Reading a minibinder's interface with a LuxR family regulator

A phenylalanine projects from one helix of the target, and side chains from the binder's second and third helices gather around it. The target is a two-component transcriptional regulator of the LuxR family, from the PVC group, and the binder is a 67-residue minibinder. All structures here are models, and every verdict on binding is a prediction drawn from them, not a measurement.

Target sequence: MLEIWIIEDNVQFRRATARGLSVLADDASAREFGSCEDAIAAIDDGQSPDVFLMDIDLPGMDGIEGISEIKQRLPDATALILTVFEDDEKIFRALKAGASGYCLKTDTIAKIREAVEQVLQGAAPIHPRIAGRVLKMFAQLSPEQPDYGLNEREQSVLEAMTRGLVRKQIAAELDLNLHTLDYVTRCIYRKLHVNGATAAVALAIRERLVEPPEA

Starting binder: SDPVDDEMRLALAQIEDPEEREATKAVFRKVKRIFDRQIAKGEVFTRSFIRFIVQSGAPLVRIALSQ

Predicted starting complex, target first:
């Protein structure tokens, strides 16, 4: 028996959703909570569902804080955000707090049930428009580095150069003969569009192509 | 086991089209670099967040290939 907890302060929407989920599946039951605090109290009393369906915009403890509190108590909890607004920042924060996915309140009950089944099977139900925006926000955590197409050997040589190793030291560290090292170095300069070691090192540090030197 | 690598492996296993799989691997390399840097800075990510980010990449690849 699949147990679903619905956390939503709008009584009419919450009741309609709970009824719809119960009617669509004989093997599912829905419990209603008007607040995160009430759901957390039930968890503290030893109860838990298979899936949480929860609104972000709740009075008192909001849904983002609610997810965090739930995950502290139930680290493996599955929580779907059910909301009427596509606020990219709130969606990203909810996902980062531990939400398993999201649905819109305008989705049909059948789509909501399908999303529940997907997350229980290890999938993340994703609206394509939102997926792109979430990935963009994720990418802003660490701005993308230019891809110059350096292979693994070229990367190792460039890293050694930024550590201040001279030609013979680099060859010895990487077990290369000097002819091979000279060839690899020319490939690095060509790929980075620079004319020599000084410019290659400066560009590698400036654009974070290598890990910065340790203090 | 690294949970980012685990989620990426699971997602790639669901892709039968070789062209889609290779394009998805390219997206995953960028995503992996971001995760690795944030984790090295001390950031902690839940498995569900990792799964959502990883699985977000595959639908974008499918849309681009369907053009």
């Amino acid at each position: 028996m699949l147990e679903i907890w619905i956390i939503e302060d709008n009584v009419q929407f919450r009741r309609a959703t709970a009824r719809g989920l119960s009617v669509l599946a004989d093997d599912a039951s829905a419990r209603e909570f008007g607040s995160c605090e009430d759901a957390i109290a039930a968890i503290d009393d030893g109860q838990s569902p298979d899936v949480f369906l929860m609104d972000i915009d709740l009075p008192g403890m909001d849904g983002i804080e609610g997810i965090s509190e739930i995950k502290q108590r139930l680290p493996d909890a599955t929580a779907l955000i059910l909301t009427v607004f596509e606020d990219d920042e709130k969606i990203f924060r909810a996902l980062k707090a531990g939400a398993s996915g999201y649905c819109l309140k305008t989705d049909t009950i059948a789509k909501i049930r399908e999303a529940v089944e997907q997350v229980l099977q290890g999938a993340a139900p994703i609206h394509p428009r939102i997926a792109g925006r979430v990935l963009k926000m994720f990418a802003q955590l660490s701005p993308e580095q230019p891809d110059y197409g350096l292979n693994e050997r070229e990367q190792s040589v460039l890293e050694a150069m930024t550590r201040g190793l001279v030609r013979k030291q680099i060859a010895a560290e990487l077990d290369l003969n000097l002819h091979t090292l000279d060839y690899v170095t020319r490939c690095i300069y060509r790929k980075l569009h620079v004319n020599g070691a000084t410019a290659a090192v400066a560009l590698a540090i400036r654009e974070r192509l290598v890990e910065p030197p340790e203090a | 086991s690294d949970p980012v690598d685990d989620e990426m492996r699971l997602a790639l296993a669901q892709i039968e089209d070789p062209e889609e799989r290779e394009a998805t691997k390219a997206v995953f390399r960028k995503v992996k670099r971001i995760f690795d840097r944030q984790i090295a800075k001390g950031e902690v990510f839940t498995r569900s967040f990792i799964r959502f980010i990883v699985q977000s990449g595959a639908p974008l690849v499918r849309i681009a290939l369907s053009q």

That phenylalanine is target F138. Mutations are always in the binder, and each mutant is built on and compared with the parent sequence, meaning the best design so far.

1. Binder E43, in the loop between helices 2 and 3, forms a salt bridge with target K96. What happens when E43->Q removes its charge? Result: Predicted affinity holds steady, and the parent sequence stays. Q43 only grazes K96, so the salt bridge seems to add little, perhaps because water competes for both charges.

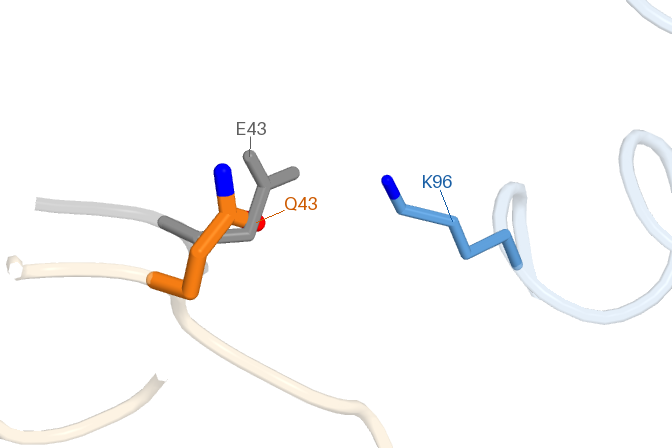
E43->Q beside target K96, with the old side chain in gray, the new one in orange and target residues in blue. The close-ups each come from a single predicted structure, whose polar contacts are dashed; a bond that most other predictions lack is treated as absent in the text.

2. In binder helix 2, F35 rests against target F138. Can a small polar side chain, F35->S, take its place? Result: Computed binding goes down sharply, and F35 is kept. The mutant has no reliable modeled placement on the target, so its contacts cannot be read. The ring probably supports the packing around F138, the binder's own fold, or both.

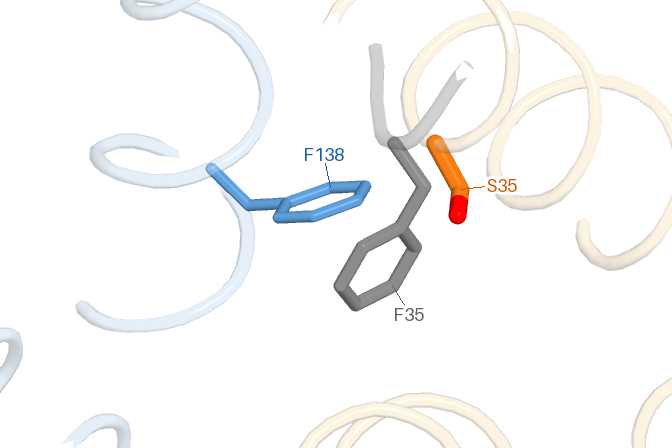
F35->S, shown with target F138.

3. F52, in binder helix 3, spreads across target L95, G101, Y102, A124, I126 and V134. How does the much smaller F52->V fare? Result: Predicted affinity rises, and this mutant becomes the parent sequence. V52 retains L95, A124 and I126, while binder R51 now leans on A124. Valine may fit this hydrophobic patch with less crowding, even though it touches less of the target.

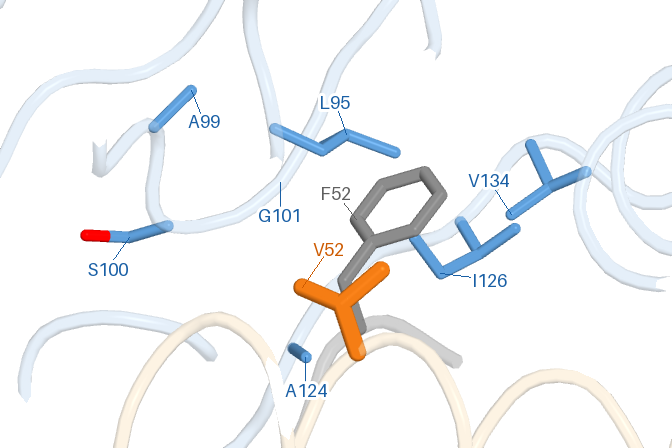
F52->V among target L95, G101, A124, I126 and V134.

4. Binder V31, in helix 2, touches target F138. Does lengthening it with V31->L make a difference? Result: The mutation is predicted to be neutral and is not carried forward. L31 reaches target L135 as well as F138, and binder F45 meets F138, but the added contacts bring no evident benefit.

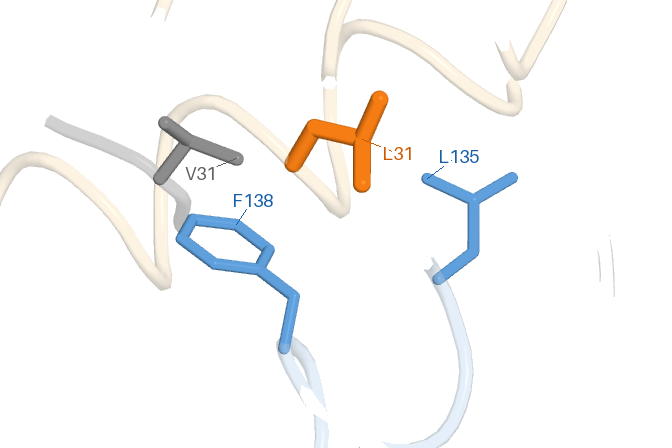
V31->L near target L135 and F138.

5. P59 sits within binder helix 3 and just brushes target A131. What follows from P59->L? Result: The mutant is predicted to bind better, so L59 joins the parent sequence. It lies against target P128, although binder Q55 loses its hydrogen bond to the backbone of target A124. The gain may come from the new nonpolar contact, from relieving a helix of proline, or from both.

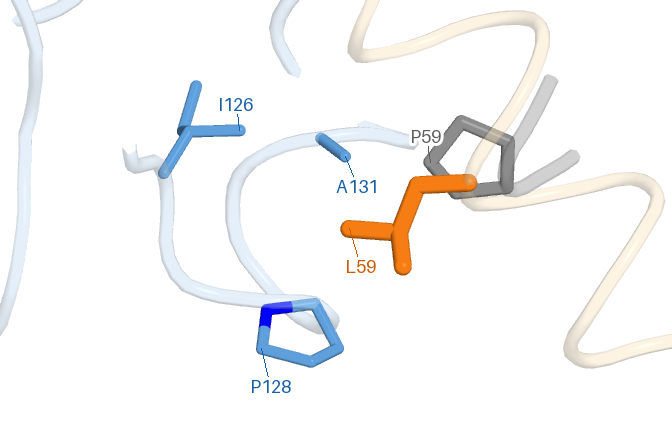
P59->L with target I126, P128 and A131.

6. Binder V31 contacts target F138, while F49 in helix 3 lies among target F92, L95, K96 and F138. What does V31->R + F49->I do? Result: The pair comes out behind in the prediction and is dropped. R31 still touches F138, but I49 does not, and among other shifts binder S48 loses its hydrogen bond to the backbone of target G98. A charge beside a nonpolar patch or a shorter, branched residue at 49 could each be responsible.

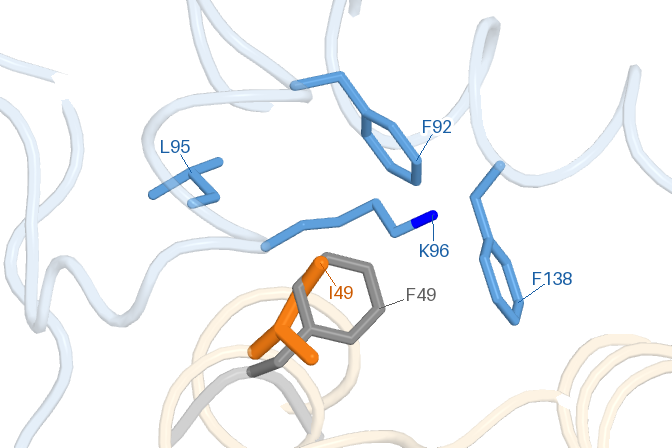
F49->I among target F92, L95, K96 and F138.

7. Q38, in binder helix 2, lies against target L141 and hydrogen-bonds to its backbone and to target S142. With F49 again starting against target F92, L95, K96 and F138, how does Q38->H + F49->V compare? Result: Predicted affinity falls steeply, and neither mutation is kept. H38 touches L141 and S142 without the hydrogen bonds, and V49 reaches only L95. Binder V31 also parts from F138, and I34 from S142. Weakening both helices' contacts at once may explain the size of the drop, though each mutation's share is unknown.

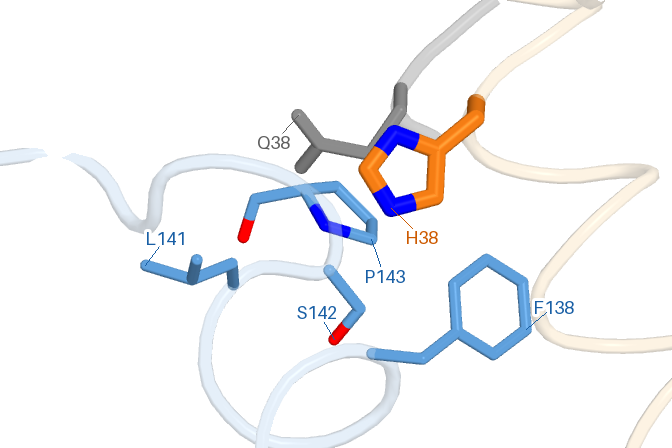
Q38->H near target F138, L141 and S142.

8. Binder Q55, in helix 3, now simply rests on target A124. What comes of placing an aromatic ring there with Q55->F? Result: Computed binding is about the same, and Q55 remains. F55 covers target A123 as well as A124, but these small alanines probably offer a ring little to bury itself against.

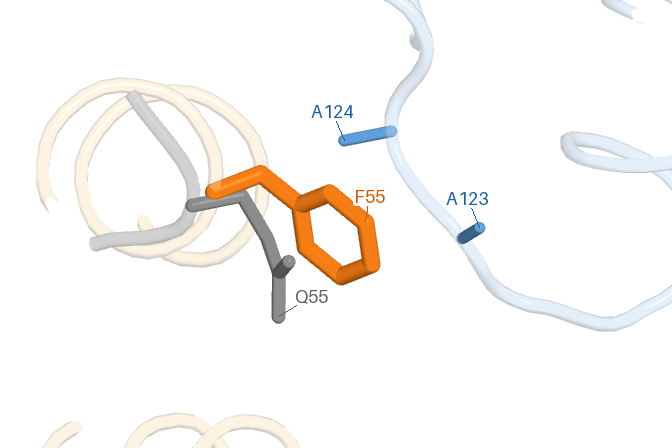
Q55->F beside target A123 and A124.

9. I34 in binder helix 2 meets target F138, A139 and S142, and I63 in helix 3 meets target P128. How does I34->L + I63->M, which keeps both sites hydrophobic, turn out? Result: It is predicted to be deleterious, leaving the parent sequence unchanged. M63 keeps P128, but L34 loses S142 and binder V31 loses F138, while binder F45 and R51 pick up contacts. Side-chain shape may matter to how helix 2 sits, although the methionine cannot be cleared of blame.

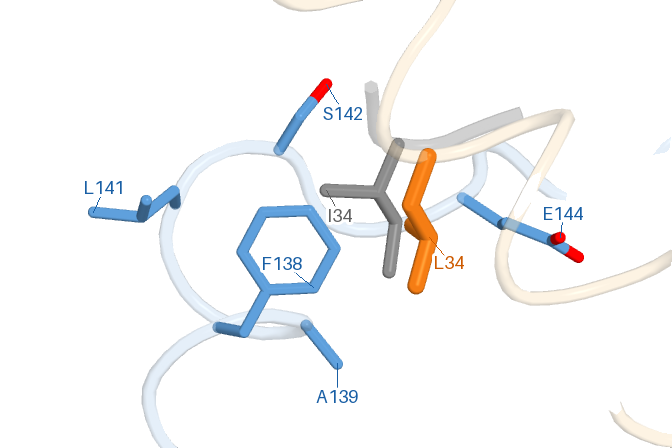
I34->L with target F138, A139 and S142.

10. Binder F35 still lies against target F138. What is the effect of enlarging its ring with F35->W? Result: This mutant is predicted to bind worse and is set aside. W35 keeps F138, and binder F45 and S48 gain packing against target K96 and G98, respectively, so the contacts do not explain the decline. Since serine also loses here, the position may be sized for phenylalanine.

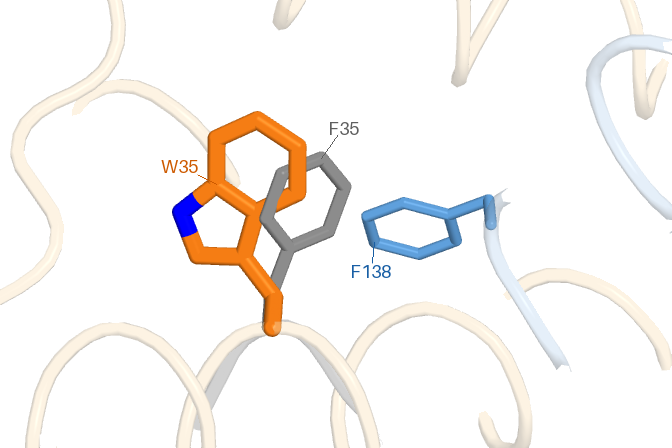
F35->W next to target F138.

11. The ring of binder F49 spans target F92, L95, K96 and F138. What if F49->M substitutes a flexible chain? Result: Predicted affinity is essentially unchanged, and F49 stays. M49 holds F92, L95 and K96, while binder F45 meets F138 and binder I53 meets L95. Binder S48 loses its bond to target G98 at no apparent net cost. Methionine, long and unbranched, may fill this space better than isoleucine or valine, though those appear only alongside other mutations.

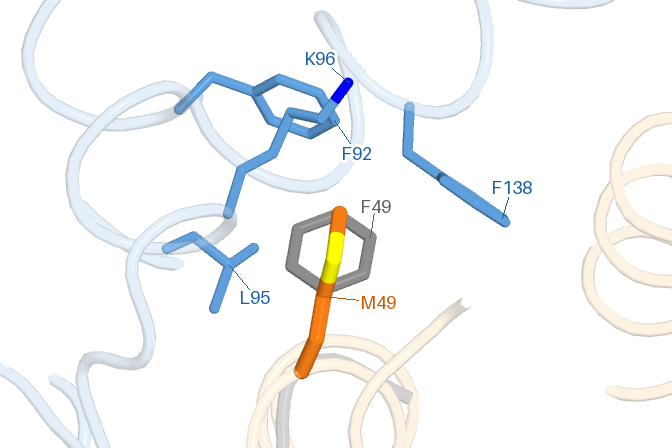
F49->M among target F92, L95, K96 and F138.

12. Neither P3 in binder helix 1 nor A26 in helix 2 makes a lasting contact with the target. Does P3->A + A26->E register? Result: The pair is predicted to be neutral and is not adopted. The new residues also stay clear of the target, which is the likely reason.

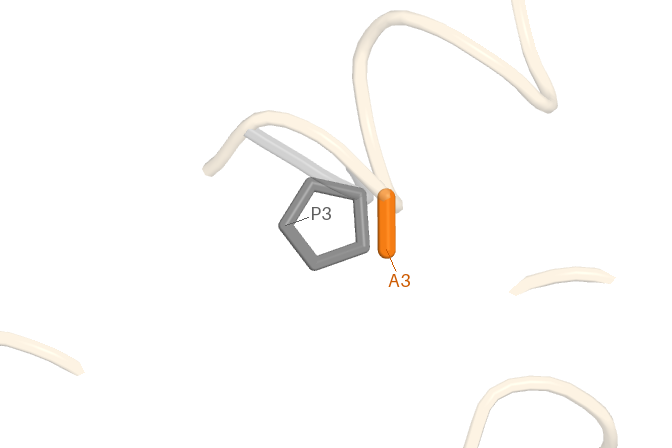
P3->A, with no target residue close enough to be drawn.

13. Binder R51, in helix 3, leans on target A124. How does trading its charge for a nonpolar chain, R51->M, affect the design? Result: Computed binding stays level, so R51 is retained. M51 touches the same alanine, suggesting that this contact does not depend on the charge.

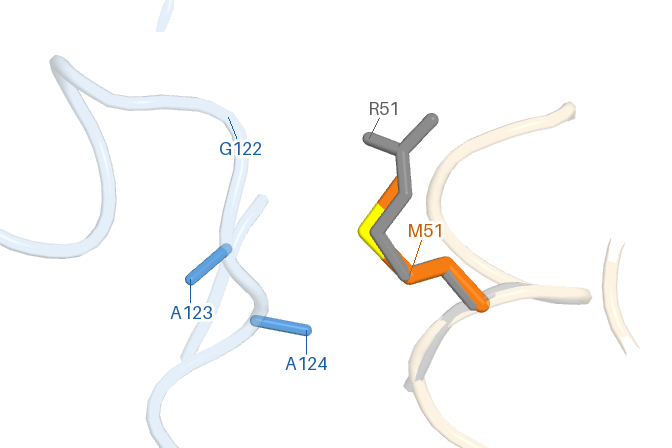
R51->M near target G122, A123 and A124.

14. Binder Q38 hydrogen-bonds to target S142 and the L141 backbone, and S48 in helix 3 bonds to the backbone of target G98. Where does Q38->R + S48->I land? Result: It comes out behind in the prediction and is discarded. R38 bonds to the backbone of target F138 instead, but brings its positive charge near target K96. I48 rests on target S100 and has no hydroxyl to offer, while binder V31 and I34 lose contact with F138 and S142, respectively. Charge repulsion and the lost contacts are both plausible causes.

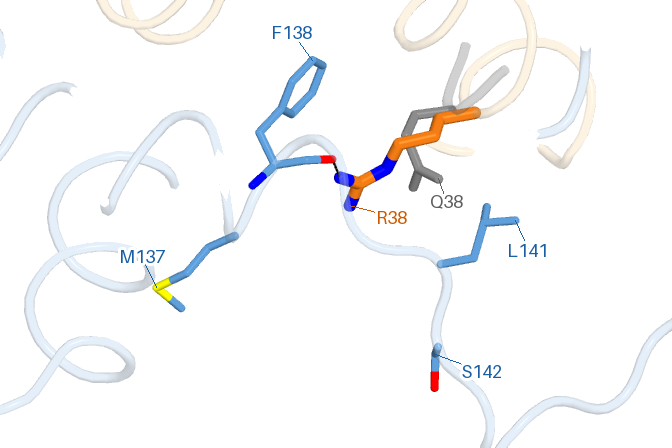
Q38->R with target M137, F138, L141 and S142.

15. In binder helix 3, V52 now touches target L95 and I126, and L60 touches target A131, G132 and L135. What happens when V52->L + L60->F enlarges both? Result: Computed binding goes down, and the parent sequence stands. L52 adds target S100, G101 and A124, F60 loses A131, and binder S48 loses its bond to target G98. The extra bulk may displace helix 3, which would fit valine's advantage over phenylalanine at 52, but neither mutation is tested alone.

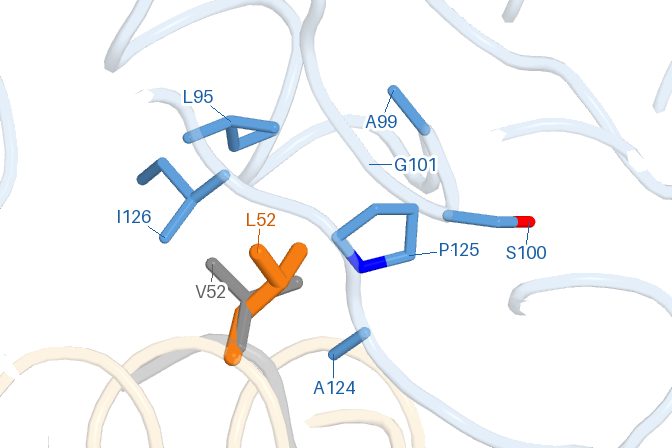
V52->L among target L95, S100, G101, A124 and I126.

16. Binder R37, in helix 2, only skims target S142 and Q145, while V52 sits against target L95 and I126. What is the verdict on R37->N + V52->S? Result: Predicted affinity falls, and both mutations are left behind. N37 skims S142, and S52 keeps L95 but loses I126. Serine is probably a poor match for this hydrophobic patch, although losing the arginine may contribute.

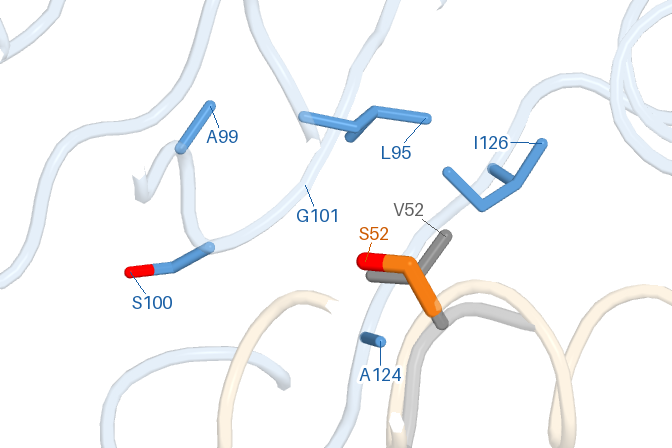
V52->S near target L95, A124 and I126.

17. Binder D2, near the start of the chain, has no stable target contact, and T46, in the loop before helix 3, lightly brushes target G98. How does D2->S + T46->P perform? Result: The mutant comes out ahead in the prediction and becomes the parent sequence. S2 stays off the interface, while P46 settles against target K96 and G98 and binder S48 adds a hydrogen bond to the backbone of target A99. Proline may stiffen the loop in a useful shape, but its effect cannot be separated from that of D2->S.

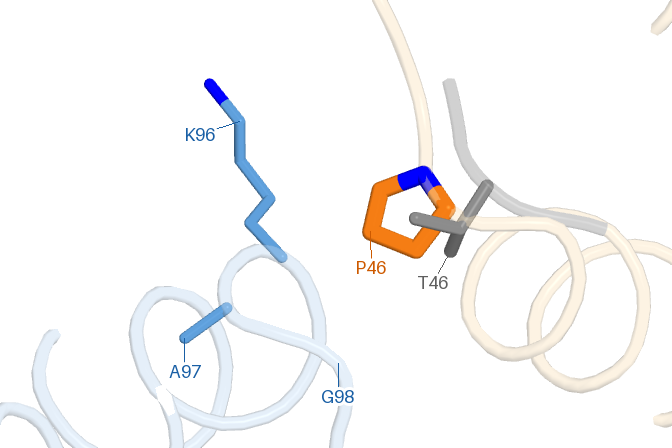
T46->P beside target K96, A97 and G98.

The best design overall carries D2->S + T46->P + F52->V + P59->L. It is predicted to bind far better than the starting binder, and its interface is modeled with confidence.

Final binder: SSPVDDEMRLALAQIEDPEEREATKAVFRKVKRIFDRQIAKGEVFPRSFIRVIVQSGALLVRIALSQ

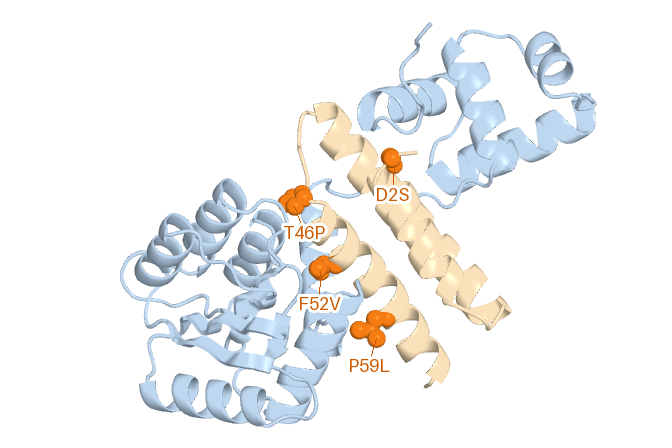
The whole final complex, with the target in pale blue, the binder in pale orange and the side chains that differ from the start as orange spheres.

The predictions favor a binder that surrounds target F138 with well-fitted hydrophobic side chains, here V31, I34, F35, F49 and I53. Position 35 prefers phenylalanine to either serine or tryptophan. Position 31 accepts valine or leucine, and position 49 accepts phenylalanine or methionine, both of which reach target F92, L95 and K96. Along helix 3, the models favor a compact valine at 52 against target L95 and A124, and leucine over proline at 59 against target P128, with binder L60 and I63 extending the nonpolar face.

At the edges, the favored design bonds to the target's backbone through uncharged Q38 and S48, and has proline at 46, which arrives together with serine at 2. Binder positions 43, 51 and 55 tolerate the replacements tried. On the less certain evidence of paired mutations, the predictions advise against positive charge at 31 or 38, short branched residues at 49, a polar residue at 52, added bulk at 52 and 60, and reshaping the isoleucines at 34 and 63.